# Side-chain swaps in a minibinder against a type 1 pili tip component

A leucine on one of the target's helices offered a nonpolar patch in a site otherwise rich in charged side chains. The target was a type 1 pili tip component from Gammaproteobacteria, and its partner a 73-residue minibinder. All structures and binding effects described here were computed, and would need testing by experiment.

Target sequence: MTSNLIKNMLADWEQKSTNAKEQVSTSIVLNKADLIKVDALAESYQLPAADLLANLINTALREVEVQIPYVAGTRVIRTEEGDPIYEDIGRTPGYLAAKARLKSGS

Starting binder: GKKEKRIYNIFLEDENGDSDEAFKVLADENGKIYSIFKANLSKGVTFEYVSKSDLSEEELKQIEEKVKERVSQ

Modelled complex:
């Protein structure tokens, strides 16, 4: 087993450069009162306001994904203890399909 | 009496923090898991039954933890 400190360091740099999360800049219109809250939090925690806003959006999107309602359709996909479980005809399947399409198109 | 069973959306994150693996989990108010369905994206979006033995130990542990969190809300 061979250890090479410089080789390992260079490999780590390549991975960090490759794994940097893709970010895009965009403009949004915010309620003035909401922006005041973001700026107040940024000042209180001594963090950049843009970073807090991005974190808030990411957190909210994660919660949205788990909160999309299941809507029972008519096709049974499984019976559990004698109770039918139906296909979801709510918005989750369409959301997942759109997310997958947008990821592959970037 | 029968326990109330609900279907929860559960997302597992990969190493990069992306929520790419979606599941629907049928569970009761105590967090007992009755059925797990995994999203299959190869022909549109379907949710296909998955037995607990077909999941990795890590995947099942994460699903169980997230279900417990959801039922406690």
């Amino acid at each position: 087993m061979t250890s090479n400190l410089i080789k390992n360091m260079l490999a780590d740099w390549e991975q960090k450069s490759t794994n940097a999360k893709e970010q895009v800049s965009t403009s949004i219109v915010l309620n003035k009162a909401d922006l005041i809250k973001v700026d107040a939090l940024a000042e209180s925690y001594q963090l950049p306001a843009a970073d807090l806003l991005a974190n808030l959006i990411n957190t909210a999107l994660r919660e949205v994904e788990v909160q999309i309602p299941y809507v029972a359709g008519t096709r049974v996909i499984r019976t559990e203890e004698g109770d039918p479980i139906y296909e979801d005809i709510g918005r989750t399947p369409g959301y997942l399909a759109a997310k997958a399409r947008l990821k592959s198109g970037s | 009496g029968k326990k109330e069973k609900r279907i929860y959306n559960i997302f597992l994150e990969d190493e990069n923090g992306d929520s790419d693996e979606a599941f629907k989990v049928l569970a009761d108010e105590n967090g007992k898991i009755y059925s797990i369905f995994k999203a299959n994206l190869s022909k549109g979006v379907t949710f296909e039954y998955v037995s607990k033995s077909d999941l990795s130990e890590e995947e099942l542990k994460q699903i169980e933890e997230k279900v417990k969190e959801r039922v406690s809300q």

The binder's strands and loops covered that leucine, Leu96, and reached from the target's Arg62 and Lys103 across to its Glu80 and Ile85. Each round modified the best design so far.

## Round 1: F47W

Phe47, on the binder's fourth strand, rested against target Leu96. Swapping it for tryptophan was predicted to diminish binding. The larger ring also reached target Thr92, but binder Asn9 and Phe11 lost contact with target Val66, suggesting that the bulk shifted the sheet.

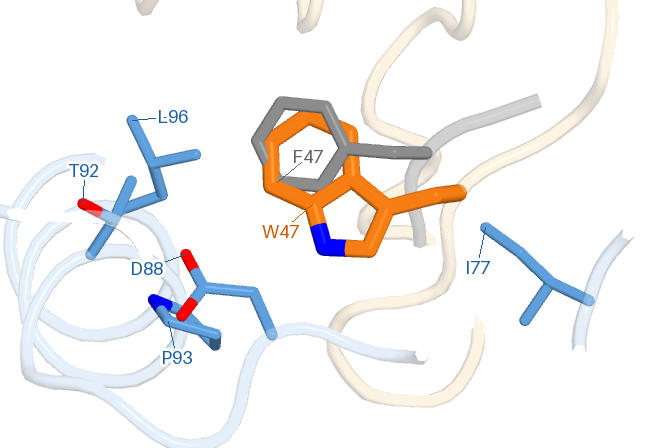
F47W, with the old side chain gray, the new one orange, and target residues including Thr92 and Leu96 blue. Each close-up shows one of several predicted models, with close polar atoms joined by dashes; the discussion ignores those that don't recur across predictions.

## Round 2: I7W/D20Q

Binder Ile7, on the first strand, touched target Tyr70, while loop residue Asp20 formed a salt bridge with target Lys103. The pair of swaps diminished predicted binding. Trp7 added contact with target Ile85, but Gln20 only grazed Lys103, and binder Ser19 lost its hydrogen bonds to the target. A loosened loop may have outweighed the extra packing.

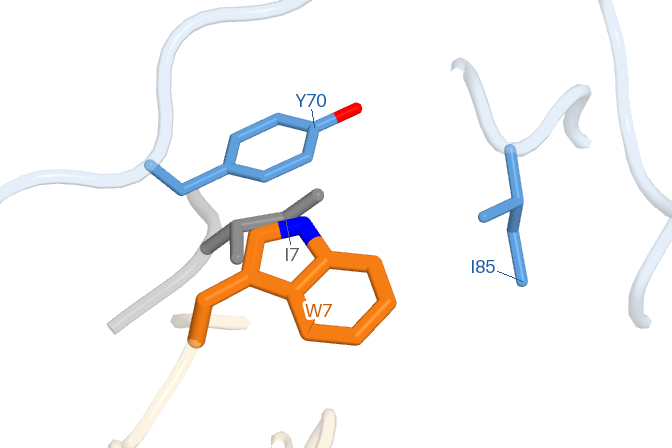
I7W beside target Tyr70 and Ile85.

## Round 3: E13I/R70W

The binder's loop residue Glu13 paired with target Arg62, and its helical Arg70 touched target Val66 and hydrogen-bonded to that residue's backbone. Predicted binding was essentially unchanged, and the swaps were not kept. Ile13 and Trp70 lay against the same partners, so nonpolar contact perhaps offset the lost polar bonds.

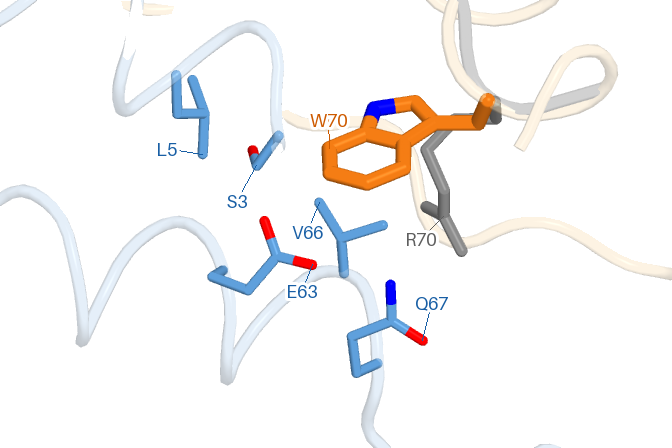
R70W near target Val66 and Gln67, with the old binder laid onto the new pose.

## Round 4: F11K

Phe11, on the binder's first strand, sat among target Glu65, Val66 and Leu96. Lysine here was predicted to diminish binding sharply. No reliable bound arrangement emerged, possibly because burying a charge in place of the ring cost more than nearby Glu65 could repay.

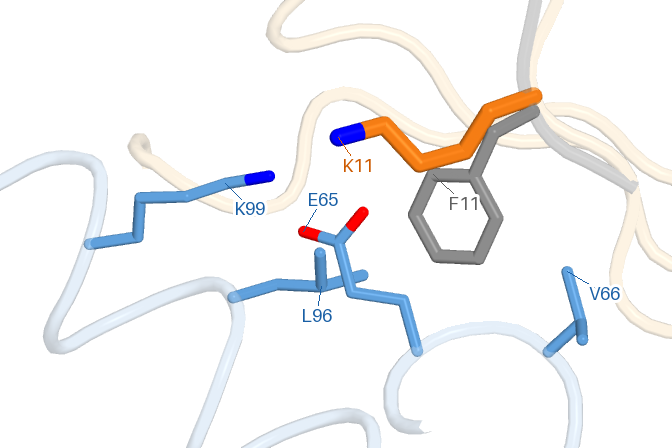
F11K laid onto the earlier design's pose, among target Glu65, Val66 and Leu96.

## Round 5: Y34F/L41A

Binder Tyr34, on the third strand, lay against target Glu80 and Glu81, while loop residue Leu41 brushed target Leu96 and Ala100. Trimming both was predicted to diminish binding. The complex could not be modelled with confidence, leaving it unclear whether the missing hydroxyl or the shortened leucine mattered more.

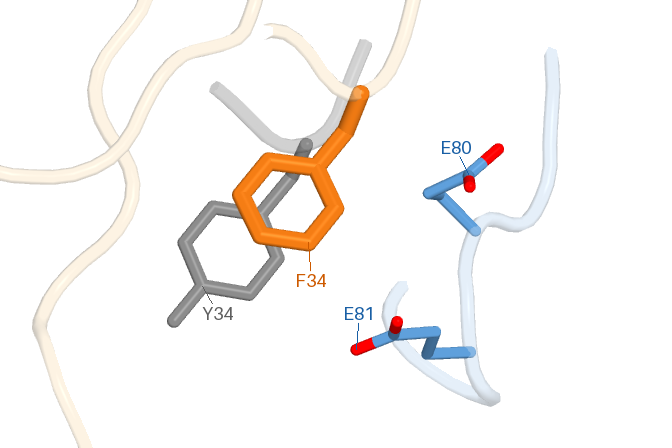
Y34F beside target Glu80 and Glu81.

## Round 6: E13F/Y49F

Phenylalanine replaced both binder Glu13, the partner of target Arg62, and fourth-strand Tyr49, which touched target Arg78. Together the swaps diminished computed binding. Both rings retained those neighbours, but the salt bridge disappeared and binder Phe11 parted from target Leu96. Since Glu13 had been removed without net cost in round 3, lost charge was probably not the whole explanation.

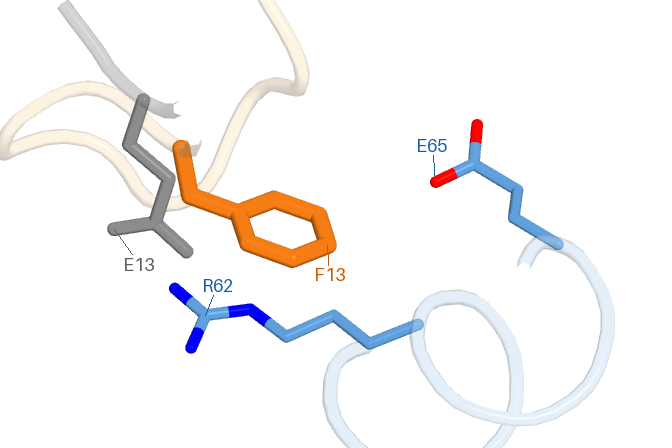
E13F near target Arg62 and Glu65.

## Round 7: S19T

Ser19, in a binder loop, hydrogen-bonded to target Glu65 and, through its backbone, to target Lys99. Threonine was predicted to boost binding and was carried forward. It preserved those bonds and added a side-chain bond to Lys99. Its branched shape may have steadied the hydroxyl between the charged partners, outweighing contacts lost at target Arg62 and Val66.

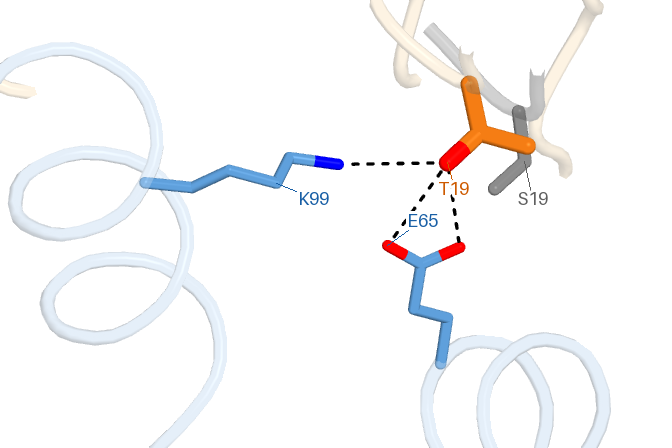
S19T with target Glu65 and Lys99.

## Round 8: L26N

Leu26, on the binder's second strand, nestled against target Glu80 and Ile85. Asparagine greatly diminished predicted binding relative to the S19T design. It still touched Ile85 but no longer reached Glu80, and a small polar amide was probably poor cover for the carbon-rich parts of these side chains.

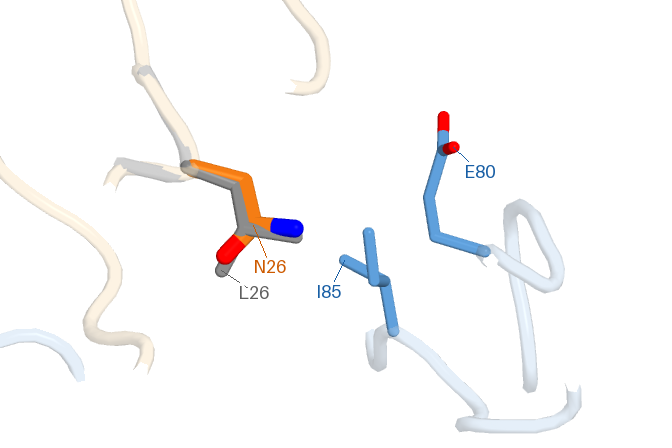
L26N beside target Glu80 and Ile85.

## Round 9: L26Y/F47Q

Binder Leu26, against target Glu80 and Ile85, became tyrosine, while binder Phe47, against target Leu96, became glutamine. The combination was predicted to diminish binding severely. The binder could not be placed reliably. Crowding at position 26 and lost nonpolar surface at position 47 were both plausible causes.

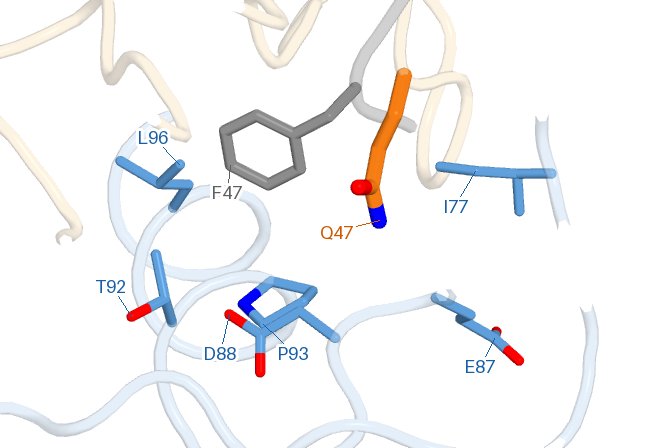
F47Q near target Thr92, Pro93 and Leu96.

## Round 10: F11L

In the best design so far, binder Phe11 touched target Glu65 and Leu96. The swap to leucine diminished modelled binding. Leu11 reached only Glu65, and the binder's nearby loop lost bonds to target Glu65, Lys99 and Lys103. Hydrophobicity alone seemed insufficient without the ring's reach.

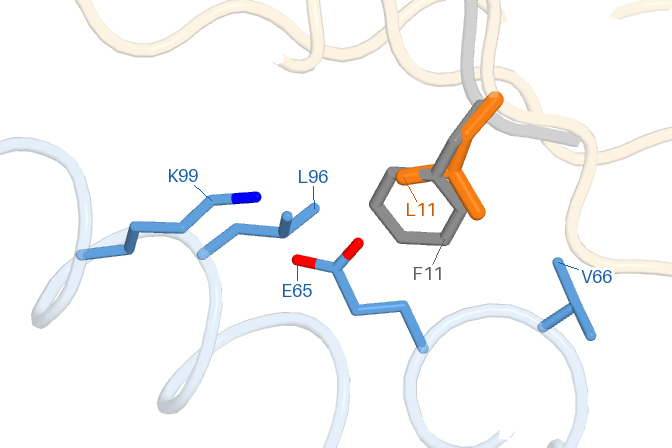
F11L among target Glu65, Val66, Leu96 and Lys99.

## Round 11: E69Q

Glu69, on the binder's helix, made only glancing contact with target Asn4. Glutamine left predicted binding about level and was not retained. The contact remained marginal, suggesting that this charge contributed little.

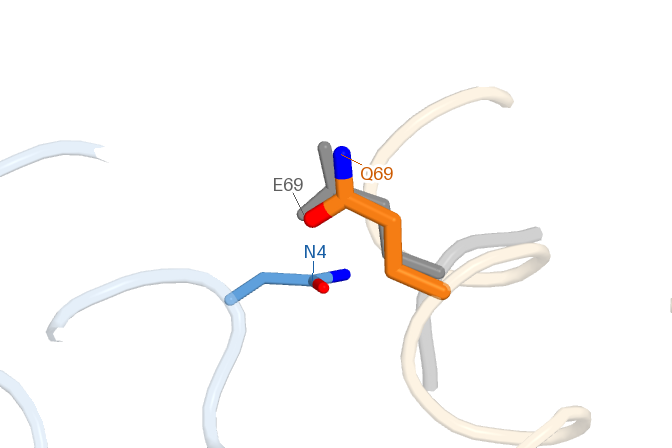
E69Q near target Asn4.

## Round 12: D20W

Binder Asp20 leaned on target Lys103 and formed a salt bridge with it. Tryptophan in its place was predicted to diminish binding. The ring found no lasting partner, and binder Thr19 lost its backbone bond to target Lys99. As in round 2, removing the acid appeared to loosen the loop.

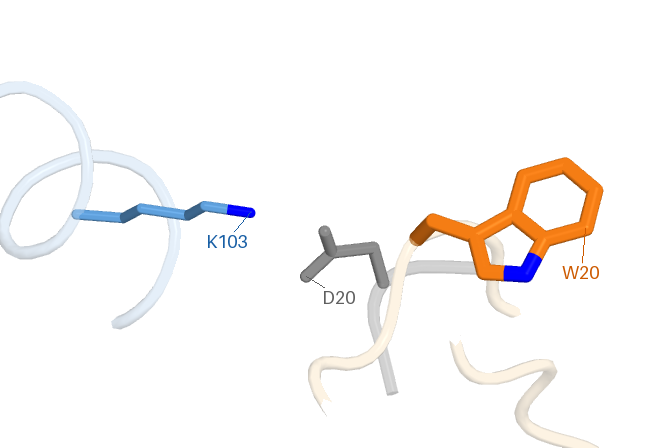
D20W near target Lys103.

## Round 13: E13Q/R70M

These swaps neutralised binder Glu13, paired with target Arg62, and binder Arg70, resting on target Val66. They were predicted to diminish binding substantially. Met70 stayed on Val66, but Gln13 had no stable contact, and binder Asp20 lost its bridge to target Lys103. Glutamine perhaps supplied neither charge pairing nor substitute packing, although its effect was not isolated.

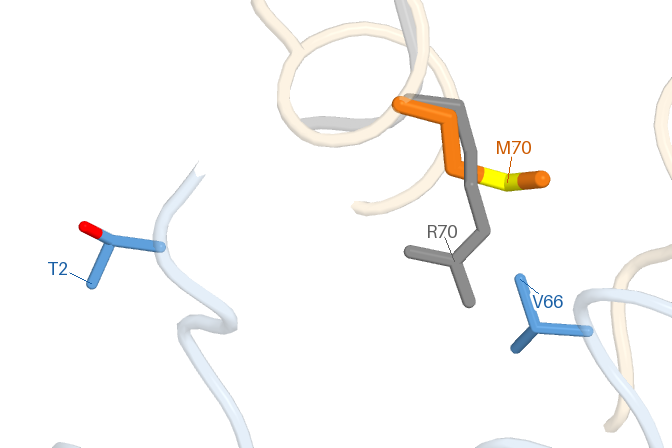
R70M near target Thr2 and Val66.

## Round 14: L26K/R70L

Binder Leu26 covered target Glu80 and Ile85, and binder Arg70 touched target Val66. Swapping them for lysine and leucine, respectively, strongly diminished predicted binding. There was no dependable model of the complex, but a charge beside Ile85 was a likely liability, consistent with the other losses of Leu26.

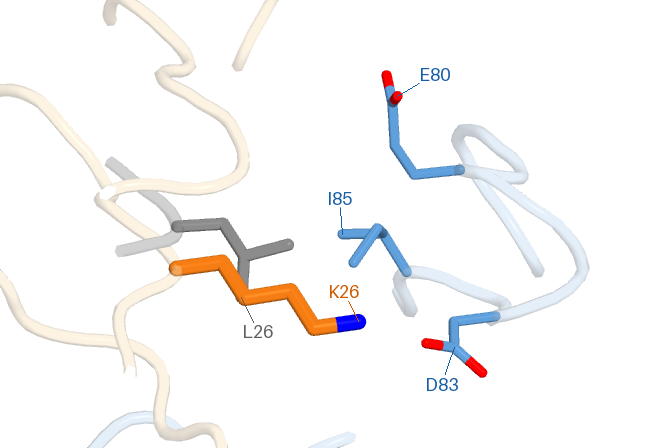
L26K near target Glu80, Asp83 and Ile85.

## Round 15: K24D

Lys24, on the binder's second strand, formed a salt bridge with target Asp88. Reversing its charge was predicted to boost binding, and the swap joined S19T. Asp24 now sat close to a like charge, so its own contacts did not explain the gain. Elsewhere, binder Asn9 exchanged its bonds to the target backbone for one to target Thr92, and binder Phe11 gained target Ile68. The shorter side chain may have let the sheet settle differently.

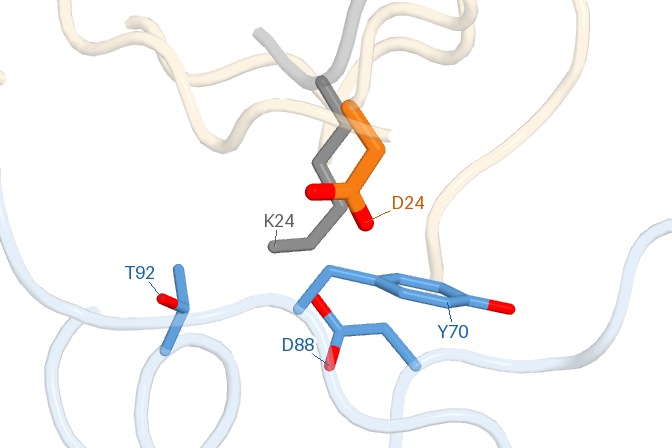
K24D among target Tyr70, Asp88 and Thr92.

## Round 16: S35A/R70L

Binder Ser35, on the third strand, hydrogen-bonded to target Glu80, while binder Arg70 touched target Val66 and again bonded to its backbone. The swaps boosted predicted binding, and both were kept. Ala35 rested against Glu80, Leu70 scarcely reached Val66, and binder Asp24 gained target Tyr70, although binder Tyr34 lost its packing. The removed hydrogen bonds may have been worth little in competition with water, but neither swap could be credited alone.

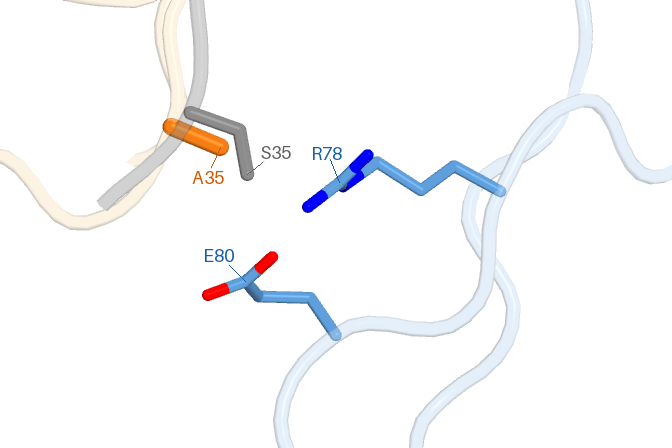
S35A beside target Arg78 and Glu80.

## Round 17: S72T

Ser72, on the binder's helix, had no persistent target contact. Threonine made no appreciable difference to computed binding and was set aside. It found no steady partner either, as expected for a peripheral position.

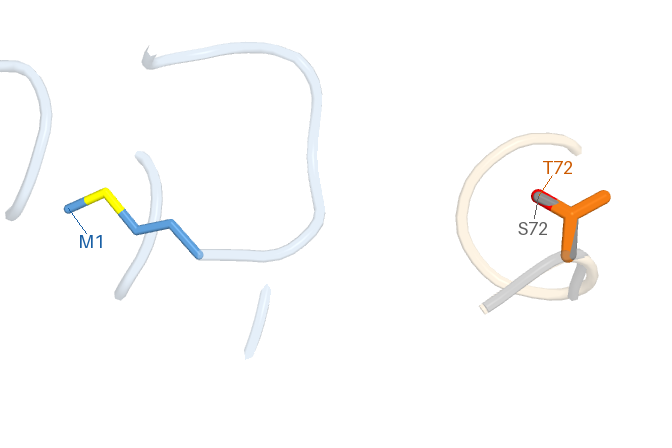
S72T with target Met1.

## Round 18: K5E/F11M

On the binder's first strand, Lys5 paired with target Glu81, and Phe11 was now surrounded by target Glu65, Ile68, Thr92, Tyr95 and Leu96. Changing both was predicted to diminish binding markedly. Glu5 lay near the like charge of target Asp83, while Met11 lost Ile68 and Leu96. Repulsion and poorer packing probably both contributed.

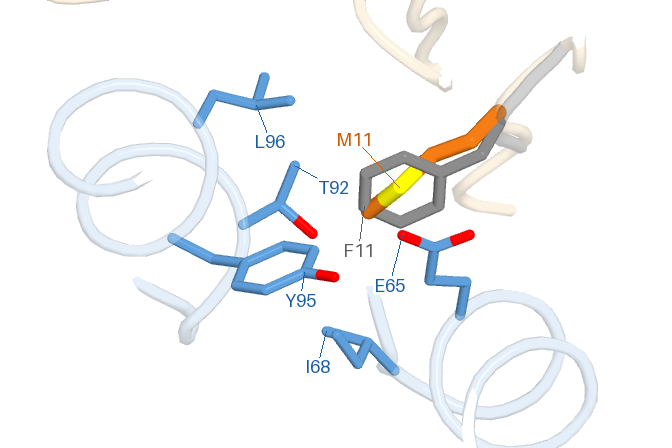
F11M among target Glu65, Ile68, Thr92, Tyr95 and Leu96.

## S19T/K24D/S35A/R70L

The best design overall came from round 16. Its accumulated swaps were predicted to boost binding greatly over the start, and its interface was modelled with confidence.

Final binder: GKKEKRIYNIFLEDENGDTDEAFDVLADENGKIYAIFKANLSKGVTFEYVSKSDLSEEELKQIEEKVKELVSQ

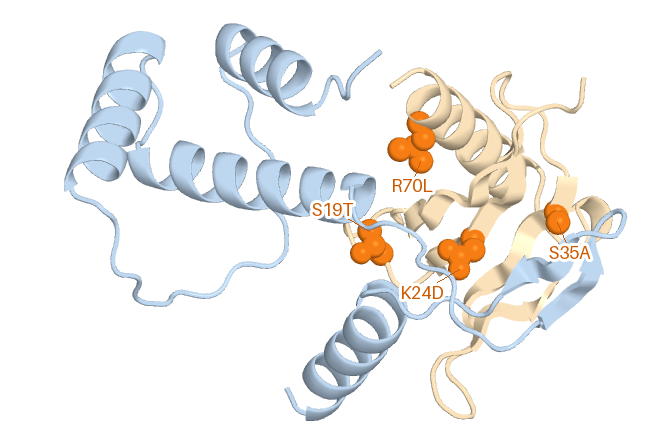
The final complex, with the target pale blue, the binder pale orange, and side chains that differ from the start as orange spheres.

The predictions favored a binder with closely fitted nonpolar side chains on its sheet. The clearest cases were Phe11, beside target Ile68 and Leu96, and Leu26, over target Glu80 and Ile85. Phenylalanine was also preferred to tryptophan at binder position 47. Binder Ile7, Ala22, Phe37 and Val45 extended this surface, though none was tested alone.

Around that core, the favored binder placed Thr19 between target Glu65 and Lys99, and Asp20 against target Lys103. It also kept Lys5 and Glu13 opposite target Glu81 and Arg62, on less direct evidence. Aspartate was preferred to lysine at binder position 24, and Ala35 with Leu70 to the original polar pair, so not every modelled salt bridge or hydrogen bond was worth preserving. The predictions argued against polar or smaller replacements at binder positions 11 and 26, and against tryptophan at 20 or 47, while conservative swaps at 69 and 72 offered little.